Q: The target is a RING-type E3 ubiquitin transferase from Cuscuta campestris, possibly just one domain of it: MKEKLVEQAEAYQGLFAKHEGLLKSAKESNEQAKWKIAELAEKAGQTGQLEEENAQLRAEMERERSDRVVHAVAWAAQTREVCCPGTS

The starting design is an 88-residue minibinder: SLEKILKKMKKKLKKLEKKADKIKSKKIKKQLKKEIKLVEDFIDEAAKIIKAQGYEKKNIKFFEKNASELIKTLEEMIALKLLAEALS

A model of the two together, with the target as the first chain:
Amino acid sequence: MKEKLVEQAEAYQGLFAKHEGLLKSAKESNEQAKWKIAELAEKAGQTGQLEEENAQLRAEMERERSDRVVHAVAWAAQTREVCCPGTS
Amino acid sequence: SLEKILKKMKKKLKKLEKKADKIKSKKIKKQLKKEIKLVEDFIDEAAKIIKAQGYEKKNIKFFEKNASELIKTLEEMIALKLLAEALS
């Protein structure tokens, strides 16, 4: 009877230690993962913001370039029409 | 009853294994499956000890609380790994 109680107590102590070890390890892993996710989310937000700003700047530069080409083409066409009508 | 609790927990662990299969990283997937196995082994060991000591409501309640905490922590671990992979 006394030996049975000691064996039972030792079995529960082993089980409790295993539980505490598993839980501690899992919680530490989850905390590290949360820090990593926060880092990735911040980086993704910064990258997305920079990519949008870059795209807007590129679009603005292309619009300005296109406007200058359209203006130059229109000016050239007007000059050619006034200067050399019917040449072809 | 212990048998009902075990059945429910084993079902949850099978669902977690399916979620872990969605992980693209072979290293992380293997690690998660190892953690799931460790929790399953803990549950089986605890059930064995409880059966050997008779059907004591106090021991079953203690087991249910501790095992549920491990499963919940493991579920969070898998969710965090999936999220980190989606953000990377």

How does it sit?

A: All structures and binding effects here come from computation, not measurement. The binder's second and third helices lie along a helical stretch of the target, from Gln8 to Leu40. Binder Phe42, Ile49, Leu70 and Leu80 cover much of that face, while binder Glu45, Glu69 and Glu76 pair with target lysines. Each mutant is compared with the working design, the best so far, and every replacement is in the binder.

Q: Glu76 hydrogen-bonds to target Asn30 and forms a salt bridge with Lys34. Does glutamate 76 to lysine cost any binding?

A: Yes, predicted binding drops, and no reliable pose emerges. Facing Lys34 with another positive charge probably turns attraction into repulsion.

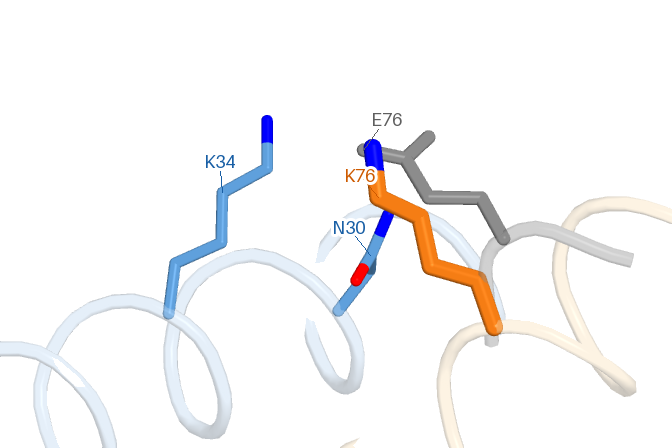
Glutamate 76 to lysine beside target Asn30 and Lys34, with the old side chain gray, the new one orange and target residues blue. Throughout, dashed lines are the polar contacts of just the one model drawn; the discussion ignores those that don't recur across predictions.

Q: Leu38 rests against target Leu22. Would leucine 38 to aspartate loosen the grip?

A: No, the predicted grip is about the same, though the pose is uncertain. That hydrophobic contact may matter little. Leucine stays.

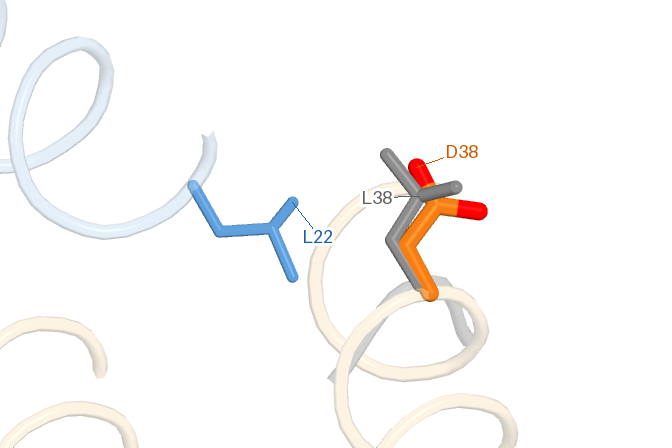
Leucine 38 to aspartate near target Leu22, overlaid on the earlier pose.

Q: Take leucine 38 to phenylalanine, glutamate 69 to arginine, glutamate 76 to glutamine and leucine 87 to methionine. The originals touch target Leu22, Leu23 and Lys27, Asn30 and Lys34, and Leu40, respectively. Would these disrupt binding?

A: Yes, predicted binding suffers, with no dependable pose. Losing both salt bridges is a plausible cause, but the effects cannot be separated.

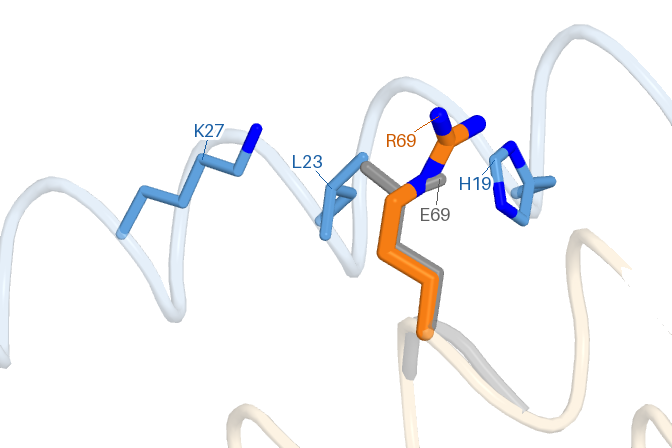
Glutamate 69 to arginine near target His19, Leu23 and Lys27, overlaid on the earlier pose.

Q: Ala47 has no steady target contact. Is the alanine 47 to valine mutant stronger or weaker?

A: About on par in the prediction, as might be expected away from the interface. Its placement is unresolved, and alanine is kept.

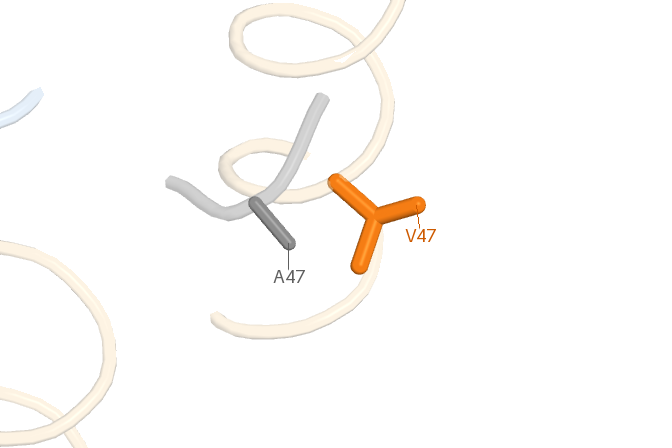
Alanine 47 to valine, with no target residue close enough to draw.

Q: Phe42 covers target Leu15, His19 and Leu22; Ile49 covers Ala11, Tyr12 and Leu15; Asn66 meets His19; Leu80 contacts Asn30, Ala33, Lys34 and Ile37. How do phenylalanine 42 to asparagine, isoleucine 49 to lysine, asparagine 66 to arginine and leucine 80 to histidine rank together?

A: Below the working design in predicted binding, without a settled pose. Making several hydrophobic contacts polar probably undermines the packing.

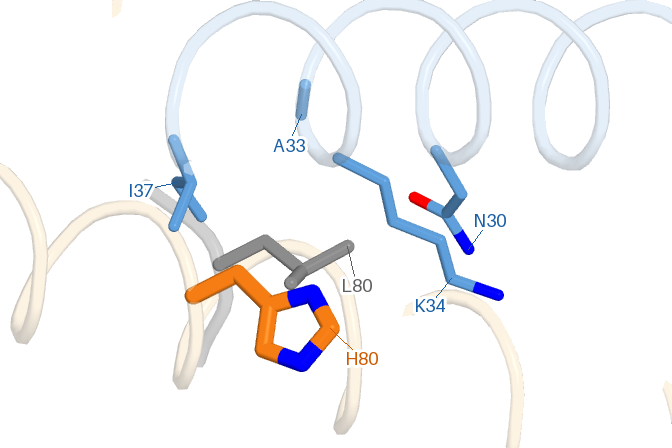
Leucine 80 to histidine near target Asn30, Ala33, Lys34 and Ile37, overlaid on the earlier pose.

Q: Glu69 lies against target Leu23 and pairs with Lys27. Does glutamate 69 to arginine alone cost anything?

A: Yes, modelled binding falls and the pose is unclear. Lys27 apparently prefers an acidic partner.

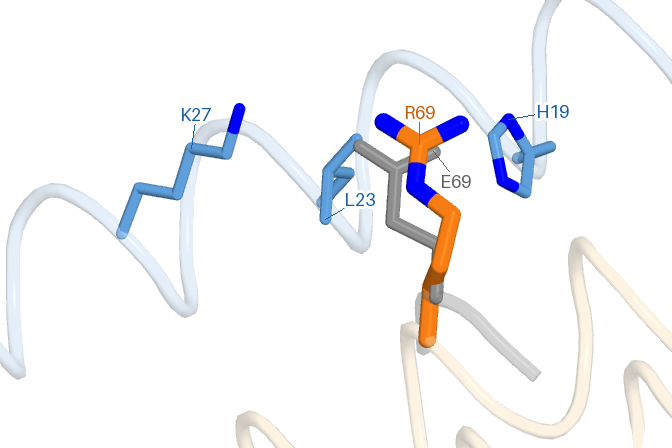
Glutamate 69 to arginine beside target His19, Leu23 and Lys27.

Q: Leu80 sits among target Asn30, Ala33, Lys34 and Ile37. Would the leucine 80 to threonine mutant lose grip?

A: Yes, its grip is expected to loosen, and it has no convincing pose. Threonine, shorter and more polar, probably fills the site poorly.

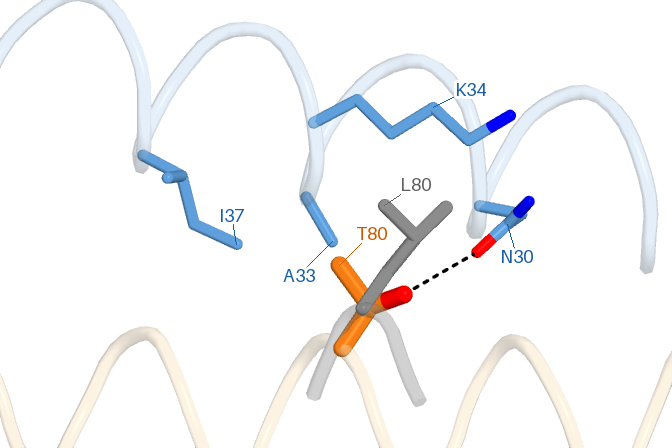
Leucine 80 to threonine beside target Asn30, Ala33, Lys34 and Ile37.

Q: Next come phenylalanine 42 to tyrosine, glutamine 53 to isoleucine, leucine 70 to tryptophan and methionine 77 to isoleucine. Phe42 and Leu70 together cover target Leu15, His19, Leu22 and Leu23, Gln53 meets Gln8 and Tyr12, and Met77 touches Ala26. Is binding disrupted?

A: Yes, in the prediction, and no trustworthy pose results. Tryptophan might crowd the middle of the interface, but no replacement can be singled out.

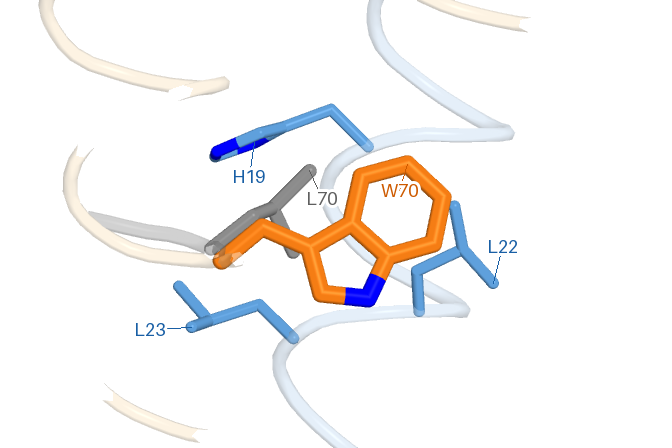
Leucine 70 to tryptophan near target His19, Leu22 and Leu23, overlaid on the earlier pose.

Q: Gln53 lies against target Gln8 and Tyr12, hydrogen-bonding to the latter. Is the glutamine 53 to glycine mutant stronger or weaker?

A: Far stronger, by prediction, and it becomes the working design. Gly53 only grazes Gln8, so the contacts do not explain the gain. Glycine may relieve crowding or let the end of the helix turn more easily.

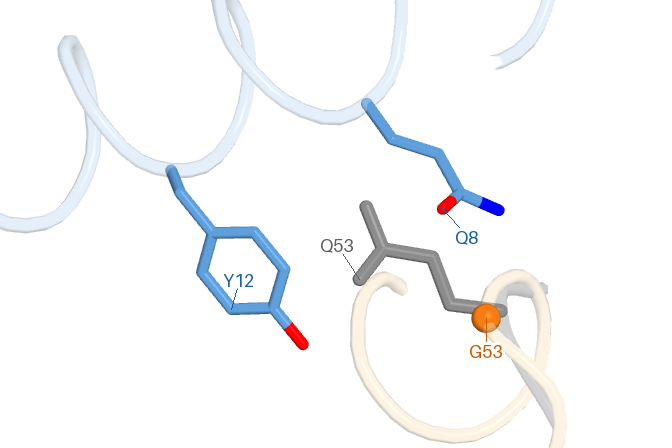
Glutamine 53 to glycine beside target Gln8 and Tyr12.

Q: Glu45 touches target Leu15 and forms a salt bridge with Lys18. Where does glutamate 45 to leucine rank?

A: Far below the working design in computed binding, with no reliable pose. Leucine could suit Leu15, but it cannot pair with Lys18, which seems to matter more.

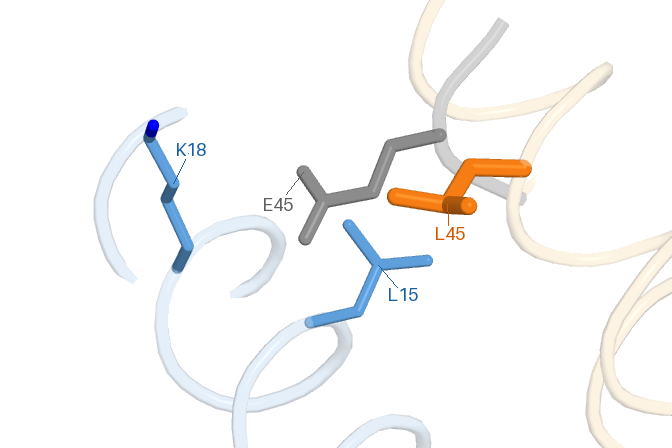
Glutamate 45 to leucine beside target Leu15 and Lys18.

Q: Phe42 now contacts target Leu15 and His19. Does phenylalanine 42 to tyrosine, by itself, cost binding?

A: No, it gains predicted binding and is carried forward. Tyr42 reaches Leu22 as well, and binder Ile50 now meets target Tyr12. Tyrosine keeps the aromatic ring and may seat the helix better. Its earlier appearance came with other replacements and without Gly53.

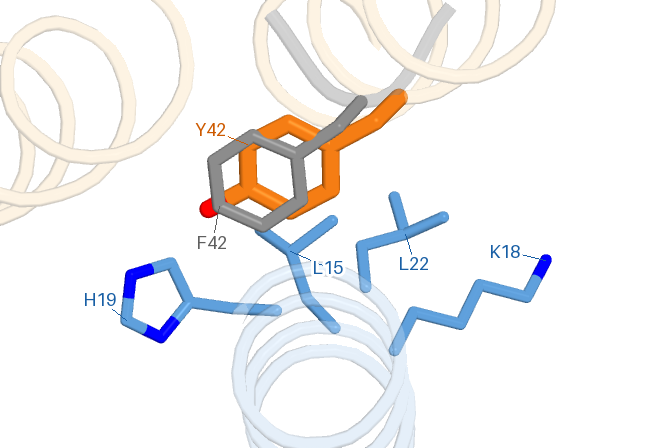
Phenylalanine 42 to tyrosine beside target Leu15, Lys18, His19 and Leu22.

Q: Leu80 still contacts target Asn30, Ala33, Lys34 and Ile37. Would leucine 80 to tyrosine loosen the grip?

A: Yes, the modelled grip loosens. Tyr80 touches the same residues, and binder Met77 gains a backbone hydrogen bond with target Asn30. However, binder Glu76 loses its packing against Asn30 and its salt bridge with Lys34, perhaps displaced by the ring.

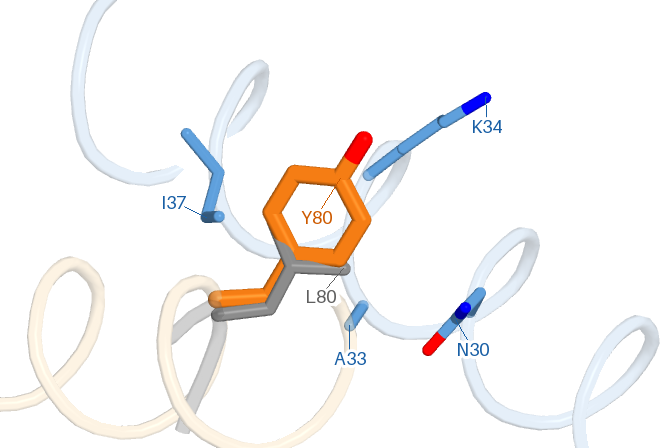
Leucine 80 to tyrosine beside target Asn30, Ala33, Lys34 and Ile37.

Q: Consider glutamate 45 to lysine, asparagine 66 to glutamine, glutamate 69 to alanine and lysine 81 to aspartate. The glutamates pair with target Lys18 and Lys27, Asn66 meets His19, and Lys81 brushes Ser29. Would these disrupt binding?

A: Yes, severely in the prediction, leaving no clear pose. Removing both acids and pointing a lysine at Lys18 is the likely cause, consistent with the single replacements.

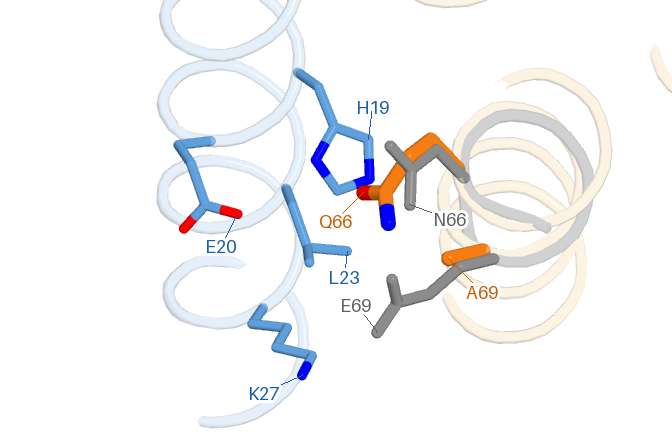
Asparagine 66 to glutamine and glutamate 69 to alanine near target His19, Glu20, Leu23 and Lys27, overlaid on the earlier pose.

Q: Gln31 has no steady contact, Asn66 has a backbone hydrogen bond with target His19, and Leu83 and Ala84 touch Ile37. Is a mutant with glutamine 31 to asparagine, asparagine 66 to aspartate, leucine 83 to lysine and alanine 84 to isoleucine stronger or weaker?

A: It is predicted to be stronger, and all four enter the working design. Asn31 stays clear of the target, Asp66 and Lys83 keep the old contacts, and Ile84 spans target Ala33, Lys36 and Ile37. That added packing may help, though no mutant isolates it.

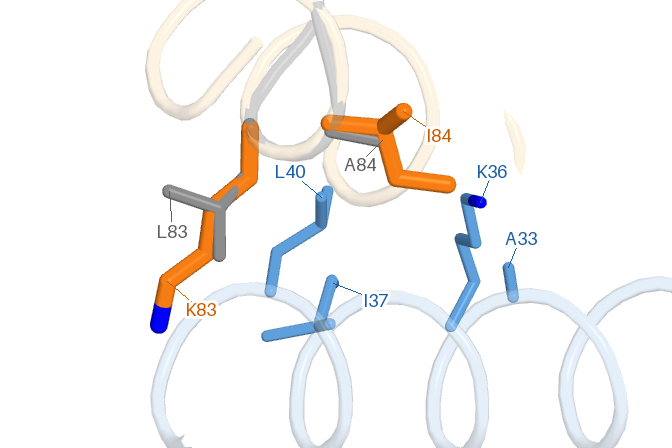
Alanine 84 to isoleucine and leucine 83 to lysine beside target Ala33, Lys36, Ile37 and Leu40.

Q: Glu45 still touches target Leu15 and pairs with Lys18. How does glutamate 45 to aspartate rank?

A: Level in predicted binding, so glutamate stays. Asp45 loses Leu15 but keeps the salt bridge, suggesting that charge matters more than length here.

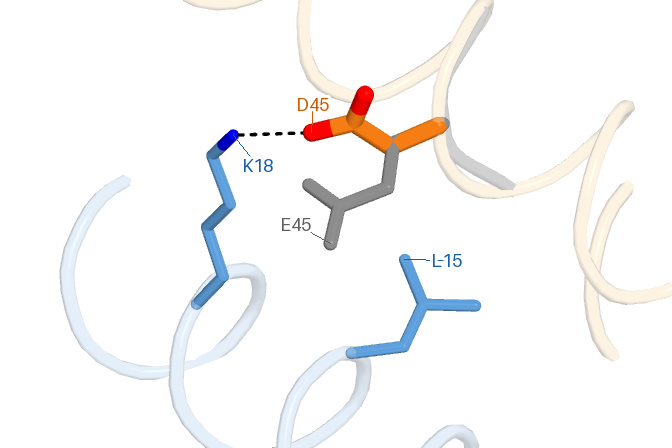
Glutamate 45 to aspartate beside target Leu15 and Lys18.

Q: Ile49 covers target Ala11, Tyr12 and Leu15. Does isoleucine 49 to valine cost anything?

A: No, predicted binding holds. Valine reaches the same residues, so a smaller branched side chain seems sufficient. Isoleucine is retained.

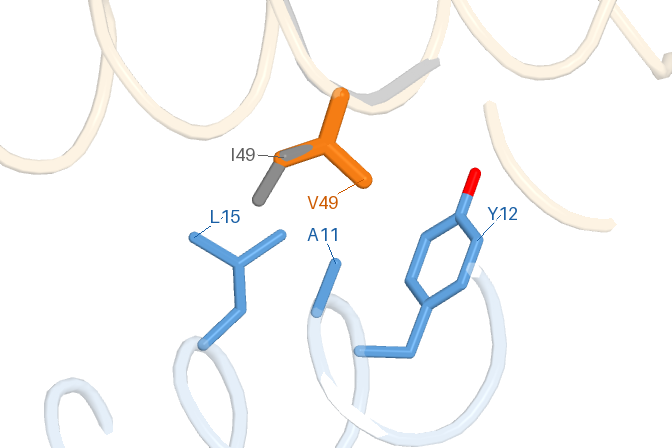
Isoleucine 49 to valine beside target Ala11, Tyr12 and Leu15.

Q: Now combine isoleucine 49 to valine with leucine 70 to arginine, methionine 77 to serine and isoleucine 84 to aspartate. Leu70 covers target His19, Leu22 and Leu23, Met77 touches Ala26, and Ile84 spans Ala33, Lys36 and Ile37. Would the grip loosen?

A: Yes, greatly in the prediction, and the binder shifts along the target. Val49 lands on target Ala33, Lys36 and Ile37, Arg70 hydrogen-bonds to Thr47 and the Ala41 backbone, Ser77 bonds to Asn54, and Asp84 meets Met61. Since valine alone is tolerated, the polar replacements probably spoil the original hydrophobic face.

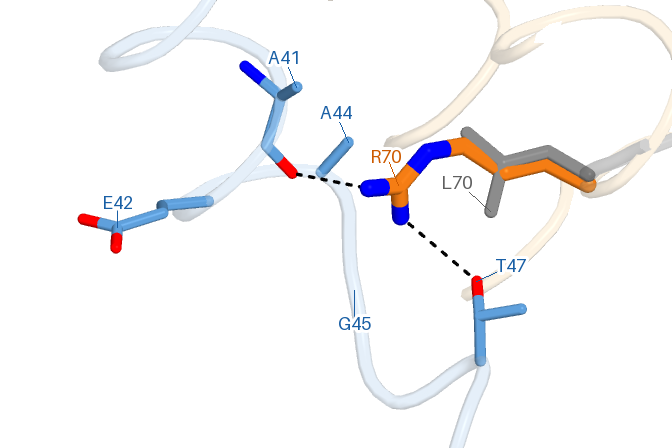
Leucine 70 to arginine near target Ala41, Glu42, Ala44, Gly45 and Thr47, with the old binder overlaid on the new pose.

Q: Which design is best overall?

A: The one carrying Asn31, Tyr42, Gly53, Asp66, Lys83 and Ile84. Its predicted binding is far better than the starting design's, and its interface is modelled with confidence: SLEKILKKMKKKLKKLEKKADKIKSKKIKKNLKKEIKLVEDYIDEAAKIIKAGGYEKKNIKFFEKDASELIKTLEEMIALKLKIEALS

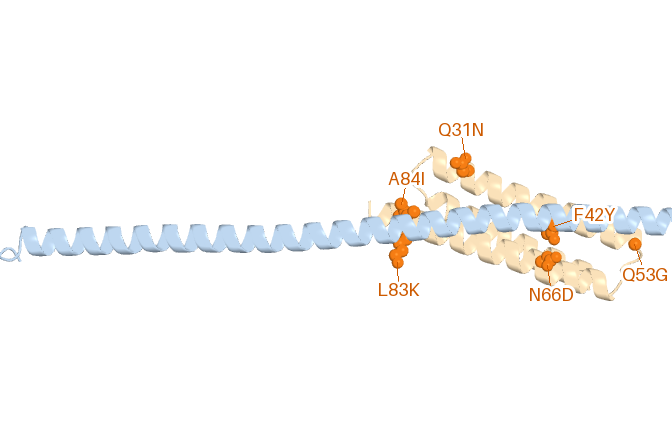
The final complex, with the target pale blue, the binder pale orange and side chains that differ from the start as orange spheres.

Q: What does this target want from a binder?

A: The predictions favor a long hydrophobic face bordered by acids. Binder positions 45, 69 and 76 should offer negative charges to target Lys18, Lys27 and Lys34, with either glutamate or aspartate serving at 45. They favor tyrosine at 42 over target Leu15, His19 and Leu22, isoleucine or valine at 49 against Tyr12, glycine at 53, and leucine at 80 beside Ala33 and Ile37. Leucine at 70 and isoleucine at 84 also look suitable, though that evidence comes only from combined replacements.

They argue against removing or reversing those acids, making the hydrophobic face polar, or swapping Leu80 for something as small as threonine or as bulky as tyrosine.